The target is DNA-directed RNA polymerases I, II, and III subunit RPABC1, from Bilateria.

Target sequence: MDDEEETYRLWKIRKTIMQLCHDRGYLVTQDELDQTLEEFKAQSGDKPSEGRPRRTDLTVLVAHNDDPTDQMFVFFPEEPKVGIKTIKVYCQRMQEENITRALIVVQQGMTPSAKQSLVDMAPKYILEQFLQQELLINITEHELVPEHVVMTKEEVTELLARYKLRENQLPRIQAGDPVARYFGIKRGQVVKIIRPSETAGRYITYRLVQ

Starting minibinder: NYKEEYIKVFVKEFEMIINSSRKSKKEKEKLFKEAKDFEEFAKKADLSNKEVIELGMEMKEEIKRKV

Backbone model:
């Protein structure tokens, strides 16, 4: 892959990441959301010496709009397949900064030991893996993906009371579902799905994440 | 009281943006001074949490335009 193609892909991936952070409730400026390719190239370094941005320079740190102690890193490891050594470095940095959430945007994947370390760090540290191919397009803007809204605990309580339901009676969505992964929804949360309807204008369903 | 925490988070964010840029040491020093000036102003001013967030977001845009 030549340097211009790689730079373009990194710009698209970073753009999707900024949209994801914003959609998860993190403080992201409009300029960050609307960053042009030319602005990306300039920000990543004046004419990079290698002809492409360095992935370590793309690291993101954002704080949540509702709670500034809720911060999230986004890491872009240089190595194509991420090993446990890199995960330990990230976890050490997260510990030093008192940050408990991170996304890791991997080029090709993780070794089995690295994947296991993500599982082992939960629930104290939540590290999420995304393949960079998954982020070339924001899936929530795809025409076949209906609107999804993550519900607050209060909203879920009201929903269950209104319809006289128990939580276990809700239809399910898997935590591995691409939309659930986009919003970082954990087992036990509820998502409201809004679809267009030819007869009612809108059709709303609810799903429990398992 | 979240005011000081928001200020801290924004300053940390500004410093990360400045450090990851390819600006010279002199240019980075100017930007670090701007981040420090933001911190001092925000701490002393009688601002709400929302006002701190608005100022922090404006400052983030300014710093990103300069790097």
């Amino acid at each position: 892959m030549d340097d211009e193609e790689e730079t373009y892909r990194l710009w698209k991936i970073r753009k999707t990441i900024m949209q994801l952070c914003h959609d998860r409730g993190y403080l992201v400026t409009q300029d960050e959301l609307d960053q042009t390719l030319e602005e990306f190239k300039a920000q990543s370094g004046d004419k990079p010496s290698e002809g492409r941005p360095r992935r370590t320079d793309l690291t993101v740190l954002v704080a949540h709009n509702d709670d500034p102690t809720d911060q999230m890193f986004v890491f872009f490891p240089e190595e194509p397949k991420v090993g446990i050594k890199t995960i330990k470095v990230y976890c050490q940095r997260m510990q030093e900064e008192n940050i408990t959430r991170a996304l890791i945007v991997v080029q090709q994947g993780m070794t089995p030991s690295a994947k296991q370390s993500l599982v082992d760090m939960a629930p104290k540290y939540i590290l999420e893996q995304f393949l960079q191919q998954e982020l070339l397009i924001n899936i929530t803007e795809h025409e076949l993906v209906p609107e999804h809204v993550v519900m607050t605990k209060e909203e879920v309580t009201e929903l269950l009371a209104r319809y006289k339901l128990r939580e276990n009676q809700l239809p399910r969505i898997q935590a591995g579902d691409p939309v659930a992964r986009y919003f970082g929804i954990k087992r036990g949360q509820v998502v409201k799905i809004i679809r267009p309807s030819e007869t009612a204008g809108r059709y709303i369903t609810y799903r429990l994440v398992q | 009281n979240y005011k000081e925490e928001y200020i801290k988070v924004f300053v940390k964010e500004f410093e990360m943006i400045i450090n990851s840029s390819r600006k010279s040491k002199k240019e980075k020093e100017k930007l670090f001074k701007e981040a420090k000036d933001f911190e001092e102003f925000a701490k002393k001013a009688d601002l709400s949490n929302k006002e701190v967030i608005e100022l922090g977001m404006e400052m983030k845009e300014e710093i990103k335009r300069k790097v």

Every structure and binding outcome here comes from computation rather than experiment.

The first mutant, K60L, replaces a helix 3 lysine that lies against target Thr29, forms a salt bridge with Glu32 and hydrogen-bonds to the Leu27 backbone. It is expected to bind far less avidly than the starting design, which remains the reference. The model cannot place this binder reliably, perhaps because a hydrophobic leucine suits the acidic surroundings poorly.

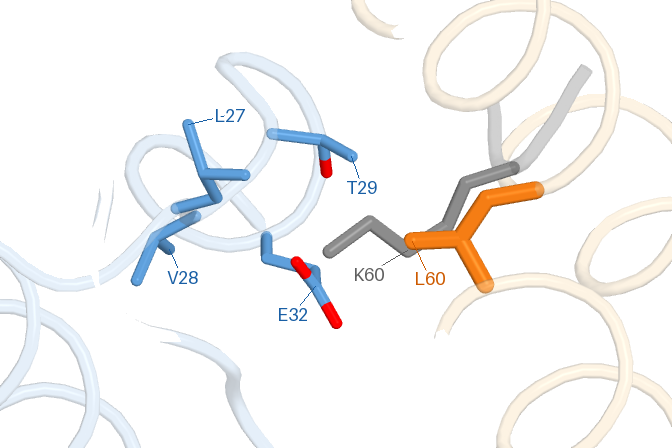
K60L with target Leu27, Val28, Thr29 and Glu32, showing the old side chain in gray, the new in orange and target residues in blue. The close-ups each come from a single predicted structure, whose polar contacts are dashed; only those that persist from model to model count as bonds in the text.

K60H puts histidine in place of the same lysine. The predicted interaction roughly matches that of the reference, so Lys60 stays. His60 touches target Thr29 and Glu32 without the salt bridge or backbone bond, which suggests that a polar side chain can suffice.

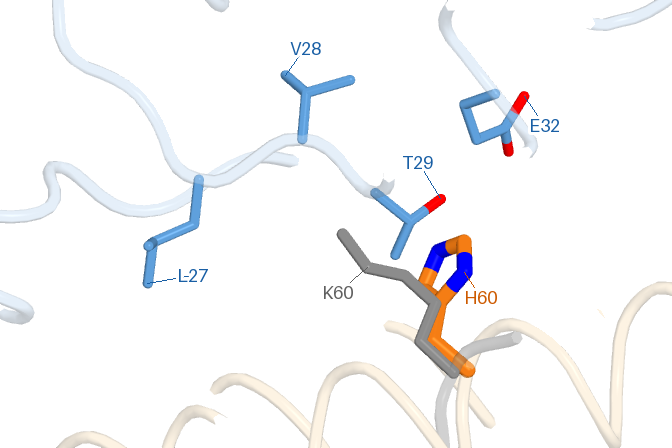
K60H with target Leu27, Val28, Thr29 and Glu32.

E58K reverses the charge of a helix 3 residue that has no lasting contact with the target. The modeled complex suggests tighter binding, and this mutant becomes the reference. Lys58 also lacks a regular partner, so direct contacts do not explain the gain.

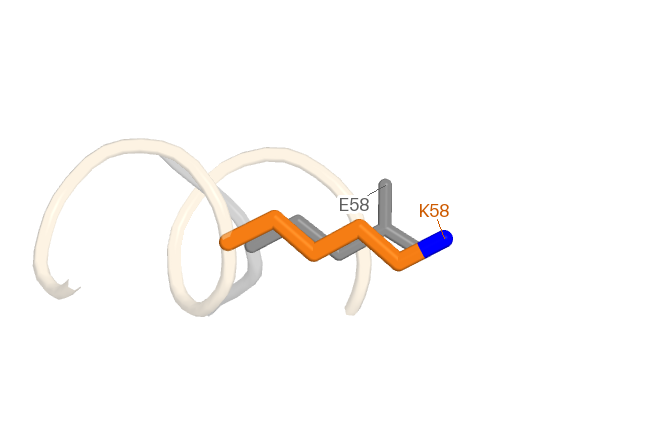
E58K, with no target residue near enough to draw.

M16R replaces a helix 1 methionine resting on target Thr59, Val60 and Leu61. The prediction is greatly reduced binding, and Met16 stays. No dependable bound arrangement emerges, possibly because this largely nonpolar patch cannot accommodate a charge.

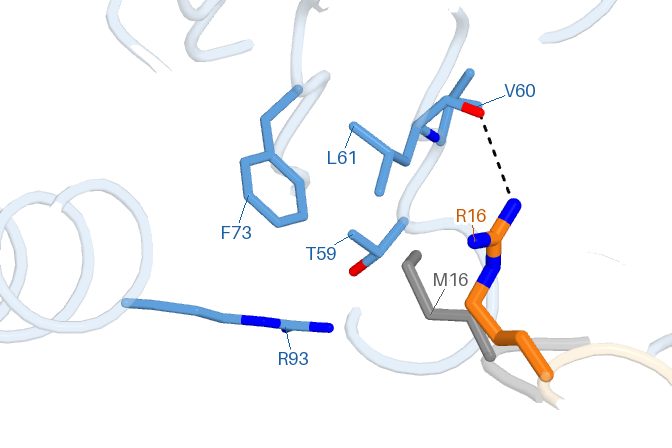
M16R with target Thr59, Val60, Leu61, Phe73 and Arg93.

E13Q neutralizes a helix 1 glutamate that touches target Leu61. The mutant is expected to bind more avidly and becomes the reference. Gln13 keeps that contact and hydrogen-bonds to the Leu61 backbone, plausibly because its amide can donate a hydrogen bond where a carboxylate cannot. Binder Val9 and Lys12 also reach Leu61, although Lys12 and Lys60 lose hydrogen bonds.

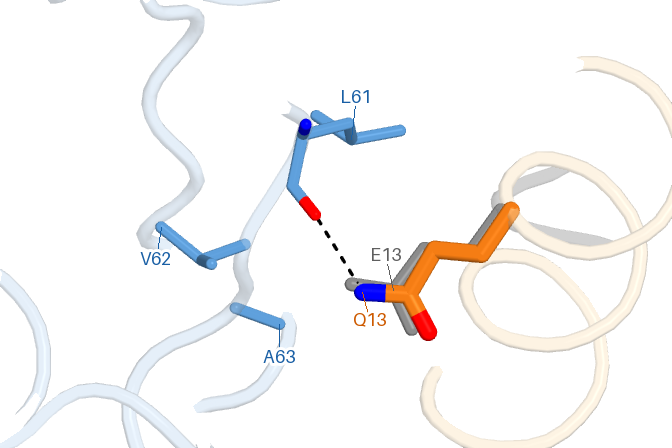
E13Q with target Leu61, Val62 and Ala63.

K64R changes a helix 3 lysine that pairs with target Glu32 near the like-charged Arg14. The computed interaction is stronger, and the replacement joins the reference. Arg64 shows the same salt bridge and the same nearby positive charge, leaving the improvement unexplained.

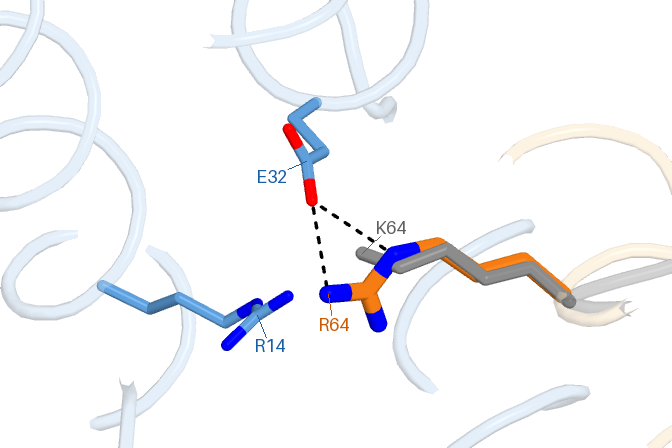
K64R with target Arg14 and Glu32.

Y6A removes a helix 1 tyrosine that lies against target Leu27 and Pro68 and hydrogen-bonds to the Asn65 backbone. The model suggests much looser binding, so the reference stands. Ala6 touches only Pro68, and binder Tyr2, Glu5 and Val9 lose contacts too. The tyrosine probably anchors this end of the helix.

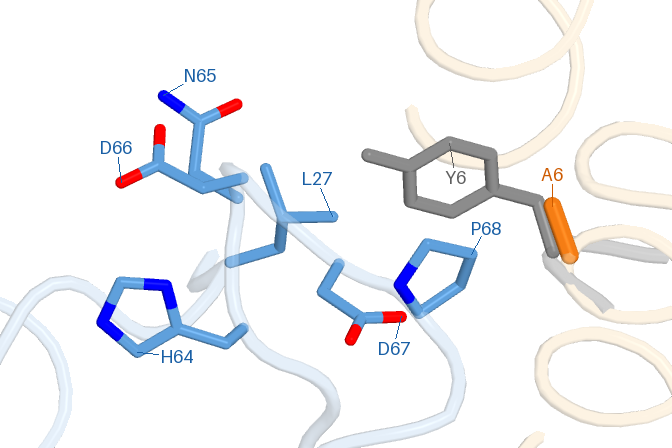
Y6A with target Leu27 and the stretch from His64 to Pro68.

E5I replaces a helix 1 glutamate lying on Pro68 and Thr69 in a target loop. The prediction is enhanced binding, making this mutant the reference. Ile5 touches only Pro68, while binder Tyr6 gains a hydrogen bond to the target's His64 backbone. A hydrophobic side chain may suit the proline ring better than a carboxylate does.

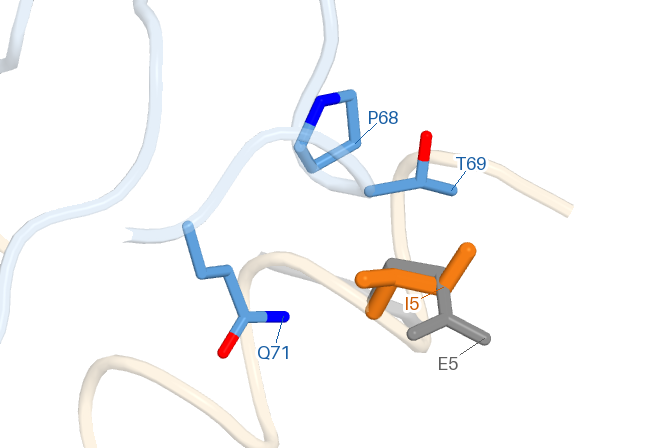
E5I with target Pro68, Thr69 and Gln71.

S20T adds a methyl group to a helix 1 serine touching target Asp57. This binder is expected to bind about as avidly as the reference, which keeps Ser20. Thr20 makes the same contact, so the methyl seems to add little.

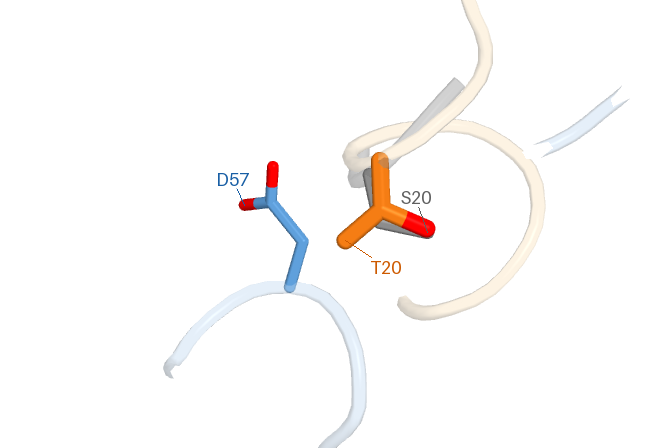
S20T with target Asp57.

Y6L replaces the tyrosine that now bonds to the backbone of target His64 and Asn65 while touching Leu27 and Pro68. The predicted interaction is weaker, and Tyr6 stays. Leu6, like alanine, retains only Pro68. Hydrophobic bulk apparently makes up only in part for the ring's reach and the hydroxyl's bonding.

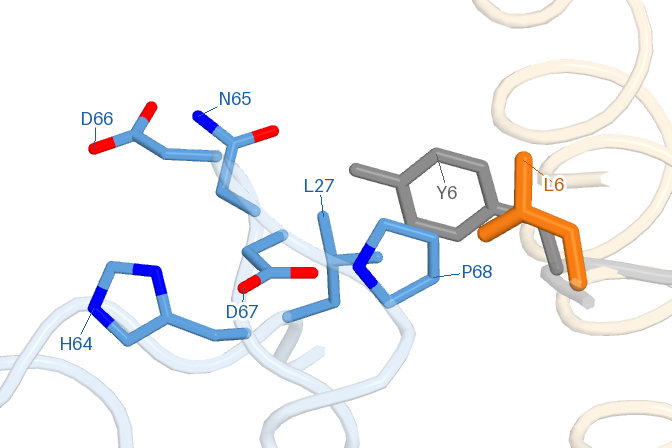
Y6L with target Leu27 and the stretch from His64 to Pro68.

I53V shortens a helix 3 isoleucine that sits against target Leu27. The modeled complex suggests essentially unchanged binding, and the reference keeps Ile53. Val53 still reaches Leu27, so the extra carbon appears dispensable.

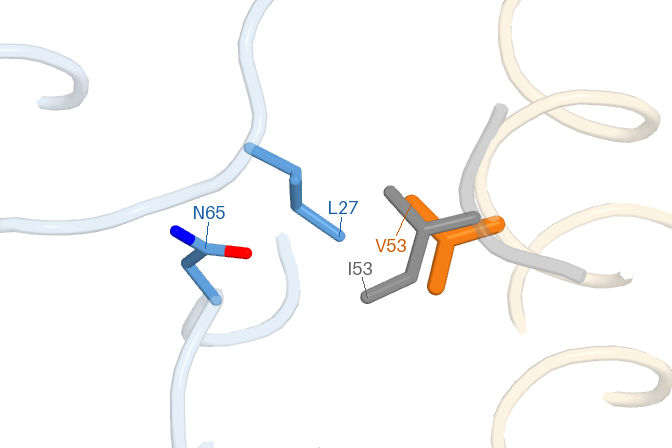
I53V with target Leu27 and Asn65.

S20K puts a long, positive side chain in place of the serine beside target Asp57. The prediction is no real effect on binding, and the replacement is dropped. Lys20 hydrogen-bonds to the backbone of target Asp57 and Thr59, but the cost of ordering and desolvating a lysine may cancel the benefit.

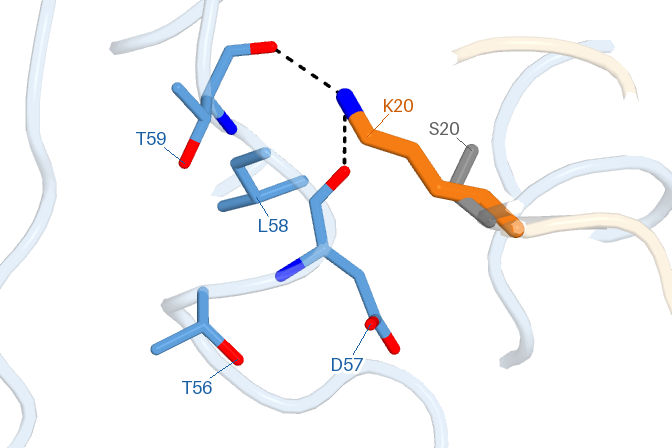
S20K with target Thr56, Asp57, Leu58 and Thr59.

M16V substitutes a short, branched side chain for the methionine on target Thr59 and Leu61. The mutant is expected to bind far less avidly, so Met16 stays. Val16 touches both residues, but binder Tyr6 loses target Leu27 and His64, and binder Lys12 trades its salt bridge with target Glu97 for hydrogen bonds. Valine may fill the site poorly and shift the helix.

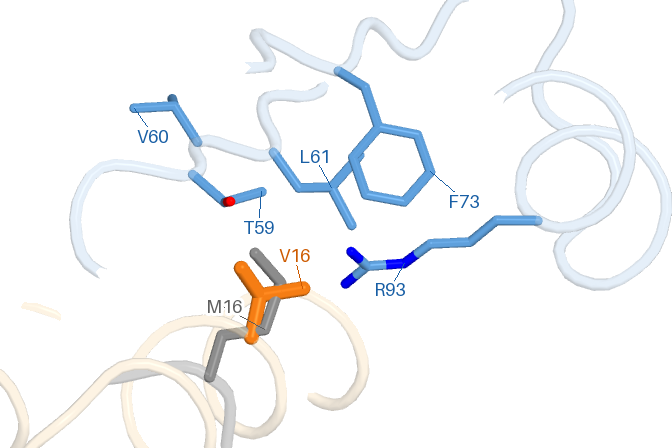
M16V with target Thr59, Val60, Leu61, Phe73 and Arg93.

Q13M replaces the glutamine that bonds to the target's Leu61 backbone. The computed interaction is weaker than that of the reference, which keeps Gln13. Met13 lies against target Leu61 and Val62 without the hydrogen bond, suggesting that this strand prefers a polar partner to added nonpolar contact.

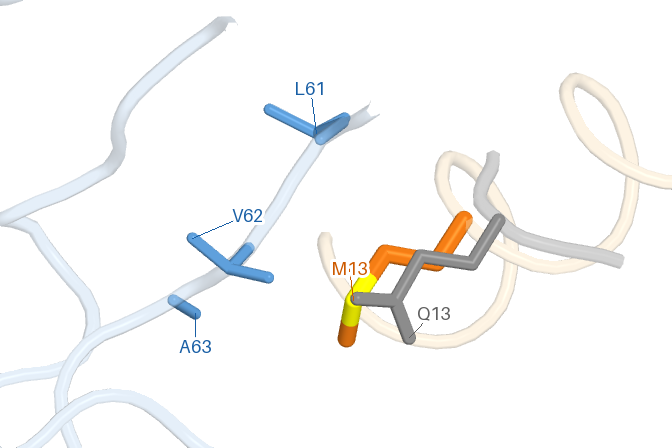
Q13M with target Leu61, Val62 and Ala63.

E61Y replaces a helix 3 glutamate touching target Thr29 and the like-charged Asp31. The model suggests binding much like that of the reference, so Glu61 stays. Tyr61 touches Asp31 without the repulsion but loses Thr29, and these effects may offset each other.

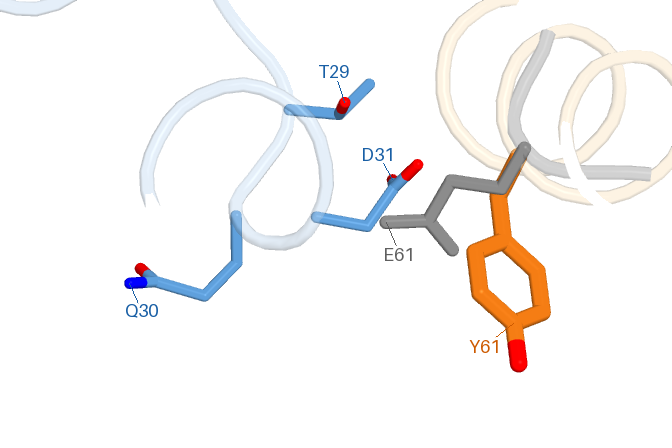
E61Y with target Thr29, Gln30 and Asp31.

R64A truncates an arginine that, in the current reference, touches target Glu32, forms a salt bridge with Asp31 and hydrogen-bonds through its own backbone to Gln43. The prediction is little change in binding, and Arg64 stays. Ala64 only grazes Gln43, while binder Glu61 gains a bond to the target's Asp31 backbone. The salt bridge thus seems dispensable, and arginine's advantage over lysine remains unexplained.

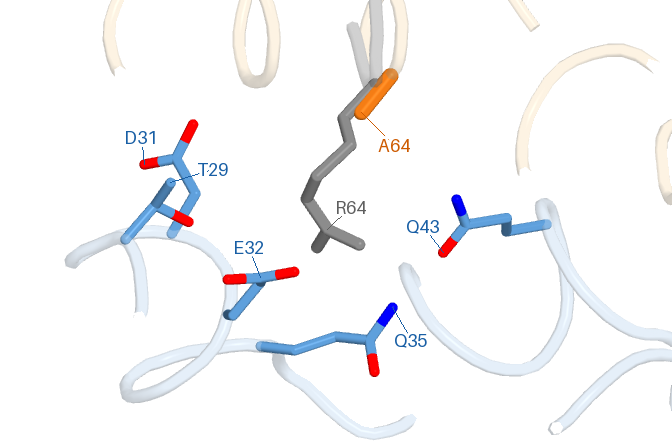
R64A with target Thr29, Asp31, Glu32, Gln35 and Gln43.

The best design overall carries E5I, E13Q, E58K and K64R, and is predicted to bind far better than the starting design.

Final sequence: NYKEIYIKVFVKQFEMIINSSRKSKKEKEKLFKEAKDFEEFAKKADLSNKEVIELGMKMKEEIRRKV

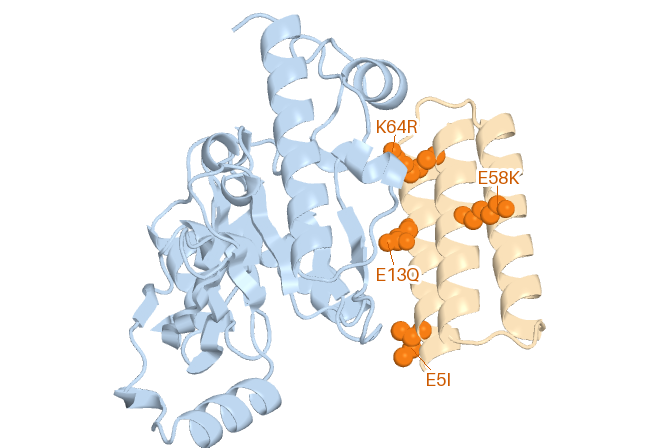
The final complex, with the target in pale blue, the binder in pale orange and side chains that differ from the start as orange spheres.

The predictions favor a binder whose helix 1 lies along the target from Thr59 to Pro68. Its key residues are a tyrosine at position 6 to reach the loop backbone, a hydrogen-bond donor such as glutamine at 13, and a long, uncharged methionine at 16. A hydrophobic isoleucine at 5, against target Pro68, is preferred to glutamate.

On helix 3, the predictions favor a polar or positive residue at 60, facing target Glu32. Lysine at 58 and arginine at 64 help for unclear reasons, though alanine does about as well at 64. Binder positions 20, 53 and 61 tolerate the replacements tried without benefit. The choices to avoid are alanine or leucine at 6, glutamate or methionine at 13, arginine or valine at 16, and leucine at 60.